# Fitting a helical minibinder to a cellulose binding domain-containing protein

This site on an Arthrobacter cellulose binding domain-containing protein poses a mixed chemical problem. Its strands and loops set bulky tryptophans among polar and charged side chains, so a binder must cover aromatic surface while accommodating the hydrogen-bonding groups beside it. The starting design, a 63-residue minibinder, meets it with two helices. All structures and outcomes here are computed, and none is measured.

Target: MAGVPKLDATWGLQSSWWGGHTATLRLTAKEAVRSWSVTYADPNVTRIPTSWGMKCSFIPKTSITCVGADWTTSLKKGQTASVGLQVDGVKPPVKPVLRVTTK

Starting design: MSKEAAQKIFEKFEKQRDKAIKAIHKAAEKSGKGSPKELSELITKVLKSNAKQMEKEMKKLAE

Structure prediction before any mutation:
Amino acid sequence: MAGVPKLDATWGLQSSWWGGHTATLRLTAKEAVRSWSVTYADPNVTRIPTSWGMKCSFIPKTSITCVGADWTTSLKKGQTASVGLQVDGVKPPVKPVLRVTTK
Amino acid sequence: MSKEAAQKIFEKFEKQRDKAIKAIHKAAEKSGKGSPKELSELITKVLKSNAKQMEKEMKKLAE
């Protein structure tokens, strides 16, 4: 009965510079999702100045957690979203593994 | 709501973000260099404005 994952999420590097980067999360809701959370390791994160389409928090030099907010709080079946964040840190993570939680 | 229309909005604002970040770095190179903190703050300002505009278009599409 525990089923197919309701939300597909992929991480992609968008832009990178000395001391920072931007990254995109591409989301596809396979079923209706009332809320979602994505967590991944970032061994270099020191700050998250801003994000779009989601709200993010971090544990310094450890991990980043992002959750749905405003227009992405819930997603309908089949809905896609491209959301992202700006991250300060000496280098971006390499192909981080995403832990996705949904309700 | 059209999946194609949403995808076009995402692509539009992604390109704008990338272009703005490149422009900020080019300006810093010409002026002799901003500190990493100063560049991060300029980028943040632009990305916050970009995000507000994208949110506005996404909400309009959902209406």

Each design applies swaps to the reference, the best binder so far.

## 1. Lysine 3 to asparagine

Binder Lys3, early in helix 1, rests against target Gly78. With asparagine here, predicted binding improves. Asn3 hydrogen-bonds to the backbone of target Gly78 and Thr80, suggesting that a short amide suits this strand better than a long, flexible amine. This becomes the reference.

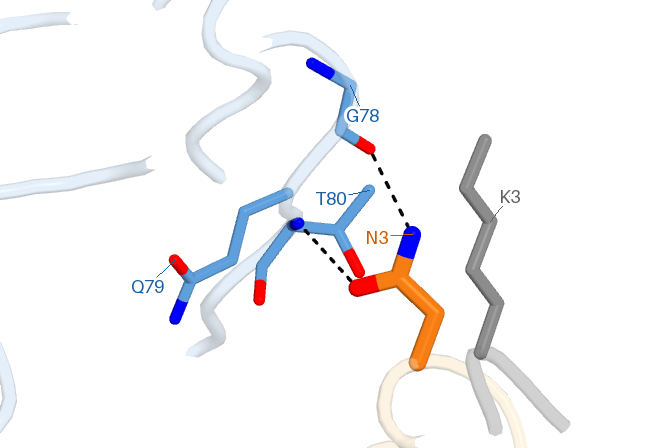
Lysine 3 to asparagine beside target Gly78, Gln79 and Thr80, with the old side chain gray, the new one orange and target residues blue. Dashes in these pictures mark polar contacts in a single prediction; a bond that most other predictions lack is treated as absent in the text.

## 2. Serine 40 to histidine

Binder Ser40, in helix 2, hydrogen-bonds to target Arg47, Gln86 and Asp88. The predicted affinity with histidine roughly equals that of the reference. His40 keeps the bond to Asp88 and gives up the others, but bonds to target Trp17 and leans on it and Trp18. The exchange seems even, and serine stays.

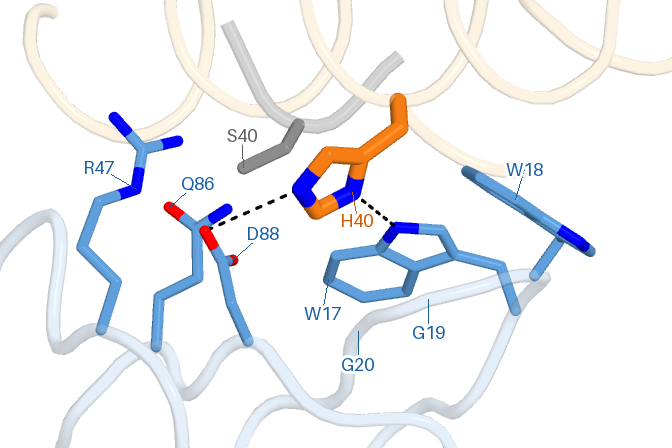
Serine 40 to histidine among target Trp17, Trp18, Arg47, Gln86 and Asp88.

## 3. Proline 36 to arginine, isoleucine 43 to phenylalanine

In helix 2, binder Pro36 lies against target Trp18, and binder Ile43 against target Trp17. The paired swaps yield a binder predicted to grip far less firmly. Both new residues still touch their tryptophans, while binder Asp18 loses its hydrogen bond to target Ser15. Added bulk may disturb the fit, but neither swap can be singled out, and both are dropped.

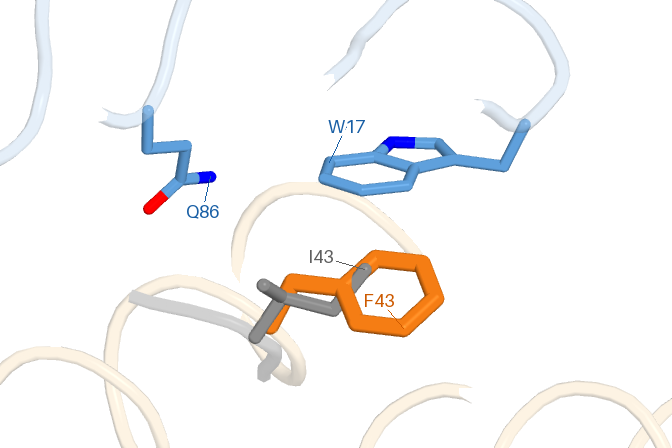
Isoleucine 43 to phenylalanine near target Trp17 and Gln86.

## 4. Proline 36 to glutamate

This time binder Pro36, the partner of target Trp18, changes alone. The glutamate variant is predicted to bind worse, although Glu36 keeps the contact and adds a hydrogen bond to Trp18. Proline's rigid ring may shape the start of the helix and meet the indole better than a flexible, charged chain. Proline stays.

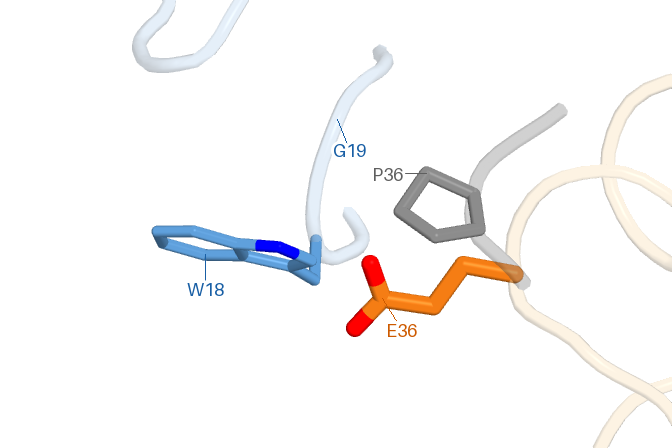
Proline 36 to glutamate beside target Trp18 and Gly19.

## 5. Isoleucine 21 to leucine

Binder Ile21, in helix 1, sits against target Ser15 and Trp17. The modelled complex with leucine is less tight than the reference. Leu21 touches target Gln14 instead, and hydrogen bonds from binder Asn3 to target Thr80 and binder Asp18 to target Ser15 disappear. The residues are isomers, so the position of the branch probably matters. Isoleucine stays.

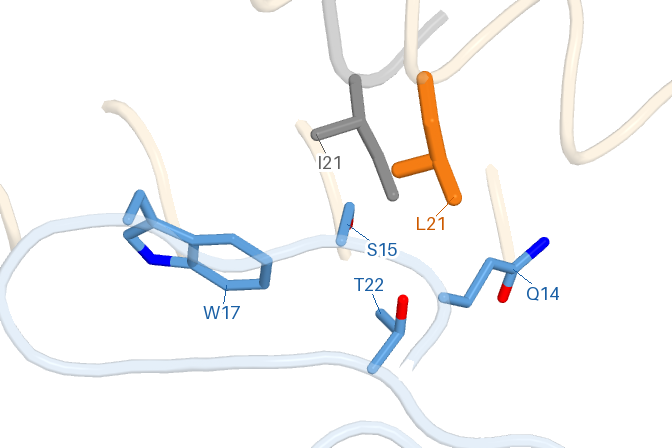
Isoleucine 21 to leucine near target Gln14, Ser15 and Trp17.

## 6. Arginine 17 to valine

Binder Arg17 reaches from helix 1 to target Trp52. In the prediction, valine appears neutral. Val17 has no lasting contact with the target, but binder Phe13 now meets Trp52 and may compensate. The reference is unchanged.

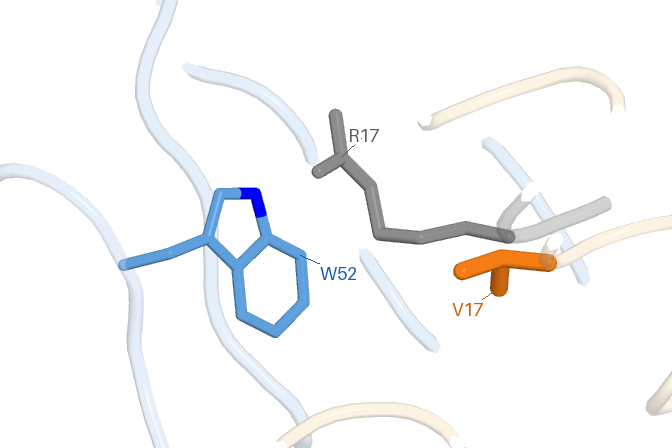
Arginine 17 to valine next to target Trp52.

## 7. Leucine 47 to arginine

Binder Leu47, in helix 2, nestles among target Thr50, Trp52 and Gln86. With arginine here, predicted binding weakens sharply. The model cannot place this binder with confidence, so its contacts are unknown. A long, charged side chain plausibly fits badly where leucine sheltered against the tryptophan. The swap is dropped.

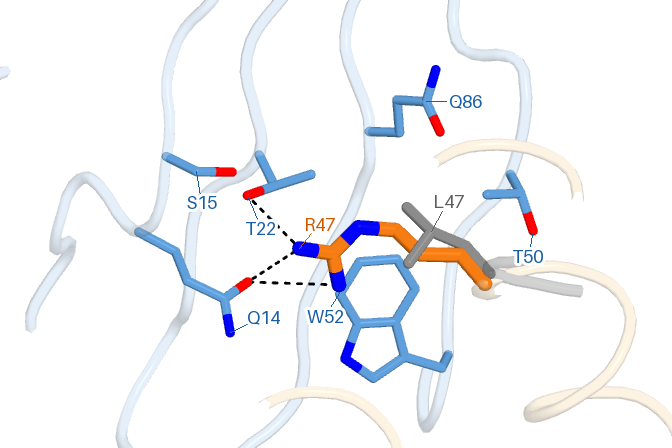
Leucine 47 to arginine with target Thr50, Trp52 and Gln86.

## 8. Serine 40 to alanine, alanine 51 to isoleucine

Binder Ser40 bonds to target Arg47, Gln86 and Asp88, while binder Ala51 touches target Trp52. The predicted affinity with both swaps trails the reference by a wide margin. Ala40 retains only the backbone hydrogen bond to Gln86, and Ile51 still meets Trp52. Lost polar bonds, crowding at the tryptophan or both could be responsible. Neither swap is kept.

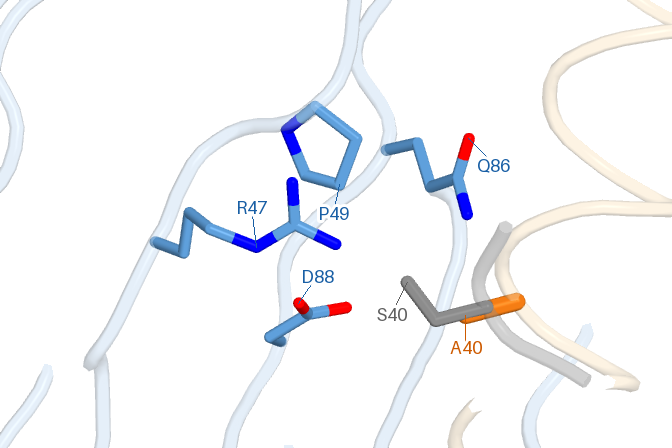
Serine 40 to alanine near target Arg47, Gln86 and Asp88.

## 9. Threonine 44 to valine

Binder Thr44 contacts target Pro49 and Thr50 and hydrogen-bonds to target Gln86. Valine yields a binder predicted to hold the target much less firmly. Val44 only grazes Gln86 and loses the other contacts. Since valine is nearly threonine's shape, the missing hydroxyl is the likely cause. Threonine stays.

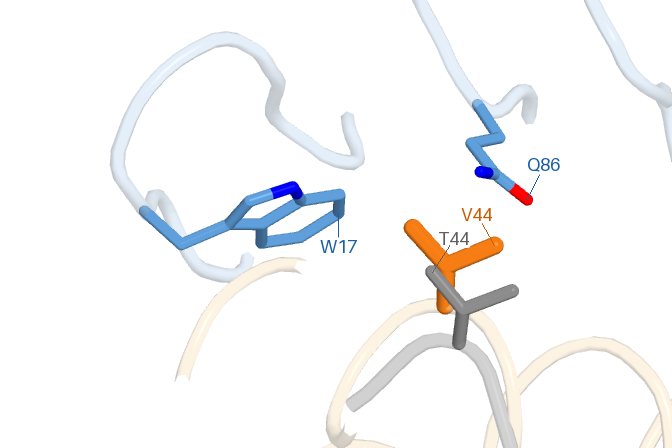
Threonine 44 to valine near target Trp17 and Gln86, with the old binder laid onto the new pose.

## 10. Glutamine 7 to glutamate

Binder Gln7, in helix 1, just brushes target Thr80. The glutamate variant is predicted to bind better. Glu7 forms a salt bridge with target Arg26 and a hydrogen bond to target Ser82. With little change in size, the gain probably comes from placing a negative charge within the arginine's reach. This becomes the reference.

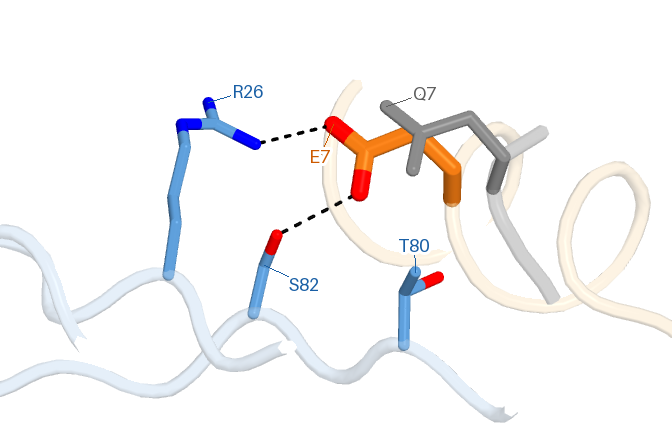
Glutamine 7 to glutamate with target Arg26, Thr80 and Ser82.

## 11. Arginine 17 to leucine

Binder Arg17 still lies against target Trp52. With leucine, the complex is predicted to be looser than the reference. Leu17 keeps that contact, and binder Phe13 joins it. The contacts do not explain why leucine costs something when valine, in an earlier reference, did not. Arginine stays.

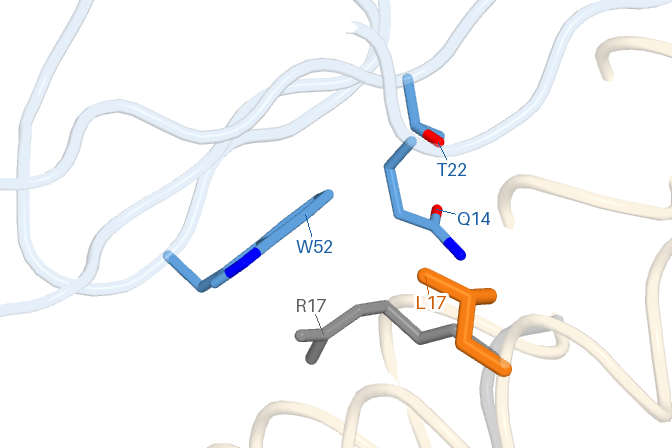
Arginine 17 to leucine near target Gln14, Thr22 and Trp52.

## 12. Glutamate 14 to glutamine, lysine 37 to glutamate

Binder Glu14 touches target Gln14, while binder Lys37 has no regular partner on the target. Together, the swaps appear to boost predicted binding. The binder's new Gln14 keeps the same contact, and its Glu37 remains unengaged. Elsewhere, binder Glu11 gains a salt bridge to target Arg26, binder Leu39 meets target Trp17, and binder Ser40 bonds to target Arg47. The benefit may be indirect and cannot be assigned to either swap. Both enter the reference.

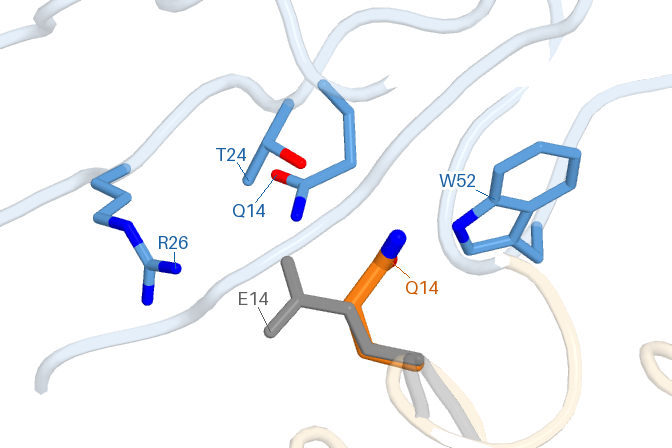
Glutamate 14 to glutamine near target Gln14, Thr24, Arg26 and Trp52.

## 13. Glutamate 55 to glutamine

Binder Glu55, late in helix 2, touches target Trp71 and sits near the like-charged target Asp70. With glutamine, predicted binding holds steady. Gln55 hydrogen-bonds to Asp70 and still meets Trp71. The chemistry looks better matched, but water may already screen the original repulsion. Glutamate stays.

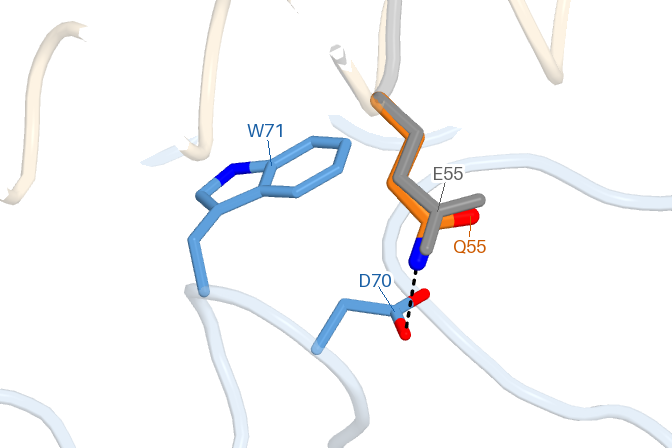
Glutamate 55 to glutamine beside target Asp70 and Trp71.

## 14. Phenylalanine 10 to tryptophan

Binder Phe10, in helix 1, contacts target Thr24, Trp52, Ser82 and Val83. The computed affinity with tryptophan falls short of the reference. Trp10 keeps Thr24 and Ser82 and bonds to the Ser82 backbone, but loses Trp52 and Val83. The larger ring probably cannot settle into the same space. Phenylalanine stays.

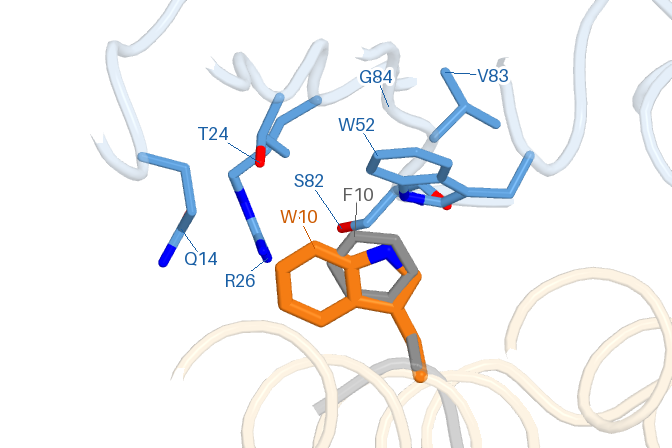
Phenylalanine 10 to tryptophan among target Thr24, Trp52, Ser82 and Val83.

## 15. Glutamine 14 to isoleucine

Binder Gln14 rests against the target's own Gln14. Isoleucine yields a binder with a far weaker predicted grip. Ile14 keeps the contact and adds a backbone-mediated hydrogen bond to that residue, but binder Leu47 loses target Trp52. A branched, nonpolar side chain may suit this polar spot poorly and shift the neighboring packing. The swap is dropped.

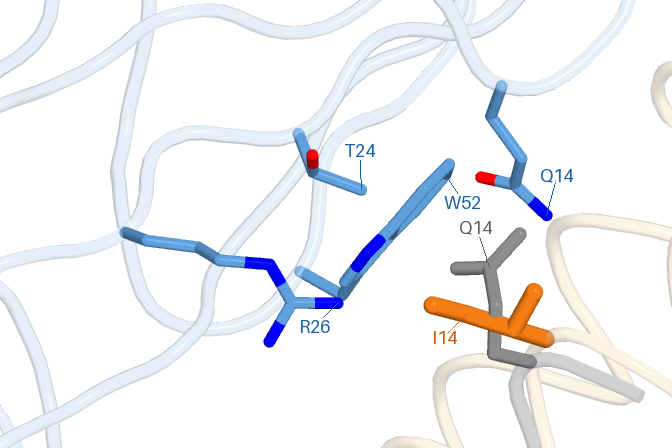
Glutamine 14 to isoleucine with target Gln14, Thr24, Arg26 and Trp52.

## 16. Glutamine 14 to phenylalanine

Binder Gln14, facing target Gln14, now gives way to an aromatic ring. This variant is predicted to bind worse. Phe14 makes the same contact and backbone-mediated bond as isoleucine, so its contacts alone do not explain the loss. Both results suggest a preference for a polar side chain. Glutamine stays.

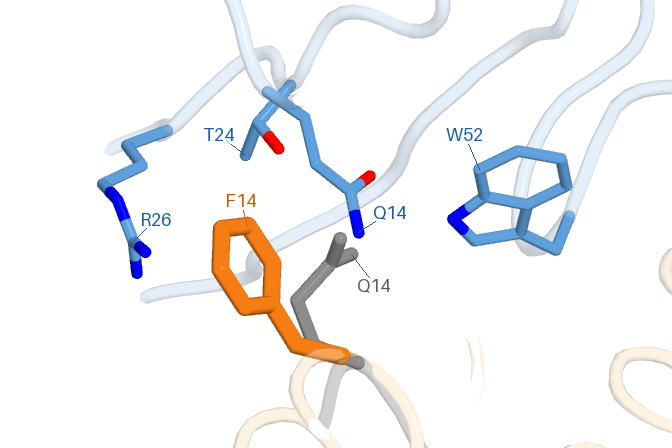
Glutamine 14 to phenylalanine with target Gln14, Thr24, Arg26 and Trp52.

## The resulting binder

The best overall is design 12, which carries Asn3, Glu7, Gln14 and Glu37. It is predicted to bind far better than the starting design, with a confidently modelled interface.

Final design: MSNEAAEKIFEKFQKQRDKAIKAIHKAAEKSGKGSPEELSELITKVLKSNAKQMEKEMKKLAE

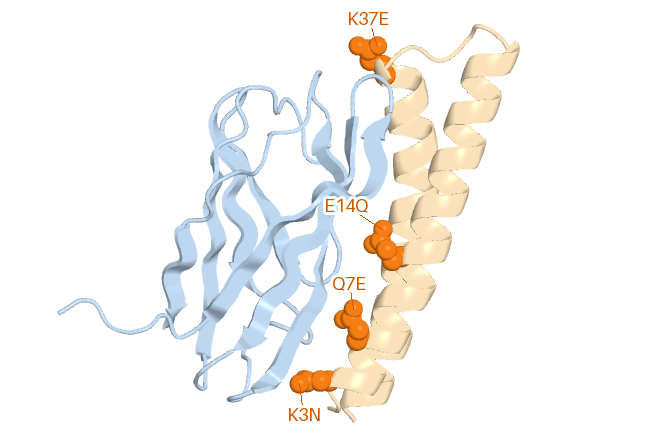
The whole final complex, with the target pale blue, the binder pale orange and side chains that differ from the start as orange spheres.

## What this target wants

On helix 1, the predictions favor well-placed polar groups: asparagine at binder position 3 for the backbone of target Gly78 and Thr80, and glutamate at 7 for target Arg26 and Ser82. Binder Glu11 also pairs with that arginine. At binder position 14, glutamine is preferred to isoleucine or phenylalanine, though its advantage over glutamate is seen only alongside binder Glu37.

Around the tryptophans, the predictions favor close-fitting nonpolar residues. Binder Phe10 and Leu47 meet target Trp52, binder Ile21 meets target Trp17, and binder Pro36 meets target Trp18. Beside them, binder Thr44 appears to need its hydroxyl for target Gln86. Binder position 40 accepts serine or histidine, both of which bond to target Asp88, and position 55 accepts glutamate or glutamine.

The predictions argue most strongly against arginine at binder position 47, valine at 44 and isoleucine at 14. They also disfavor tryptophan at 10, glutamate at 36, leucine at 17 or 21, and the paired swaps at 36 and 43 and at 40 and 51. A new hydrogen bond alone is a poor guide here, since several designs gain one and still lose predicted affinity.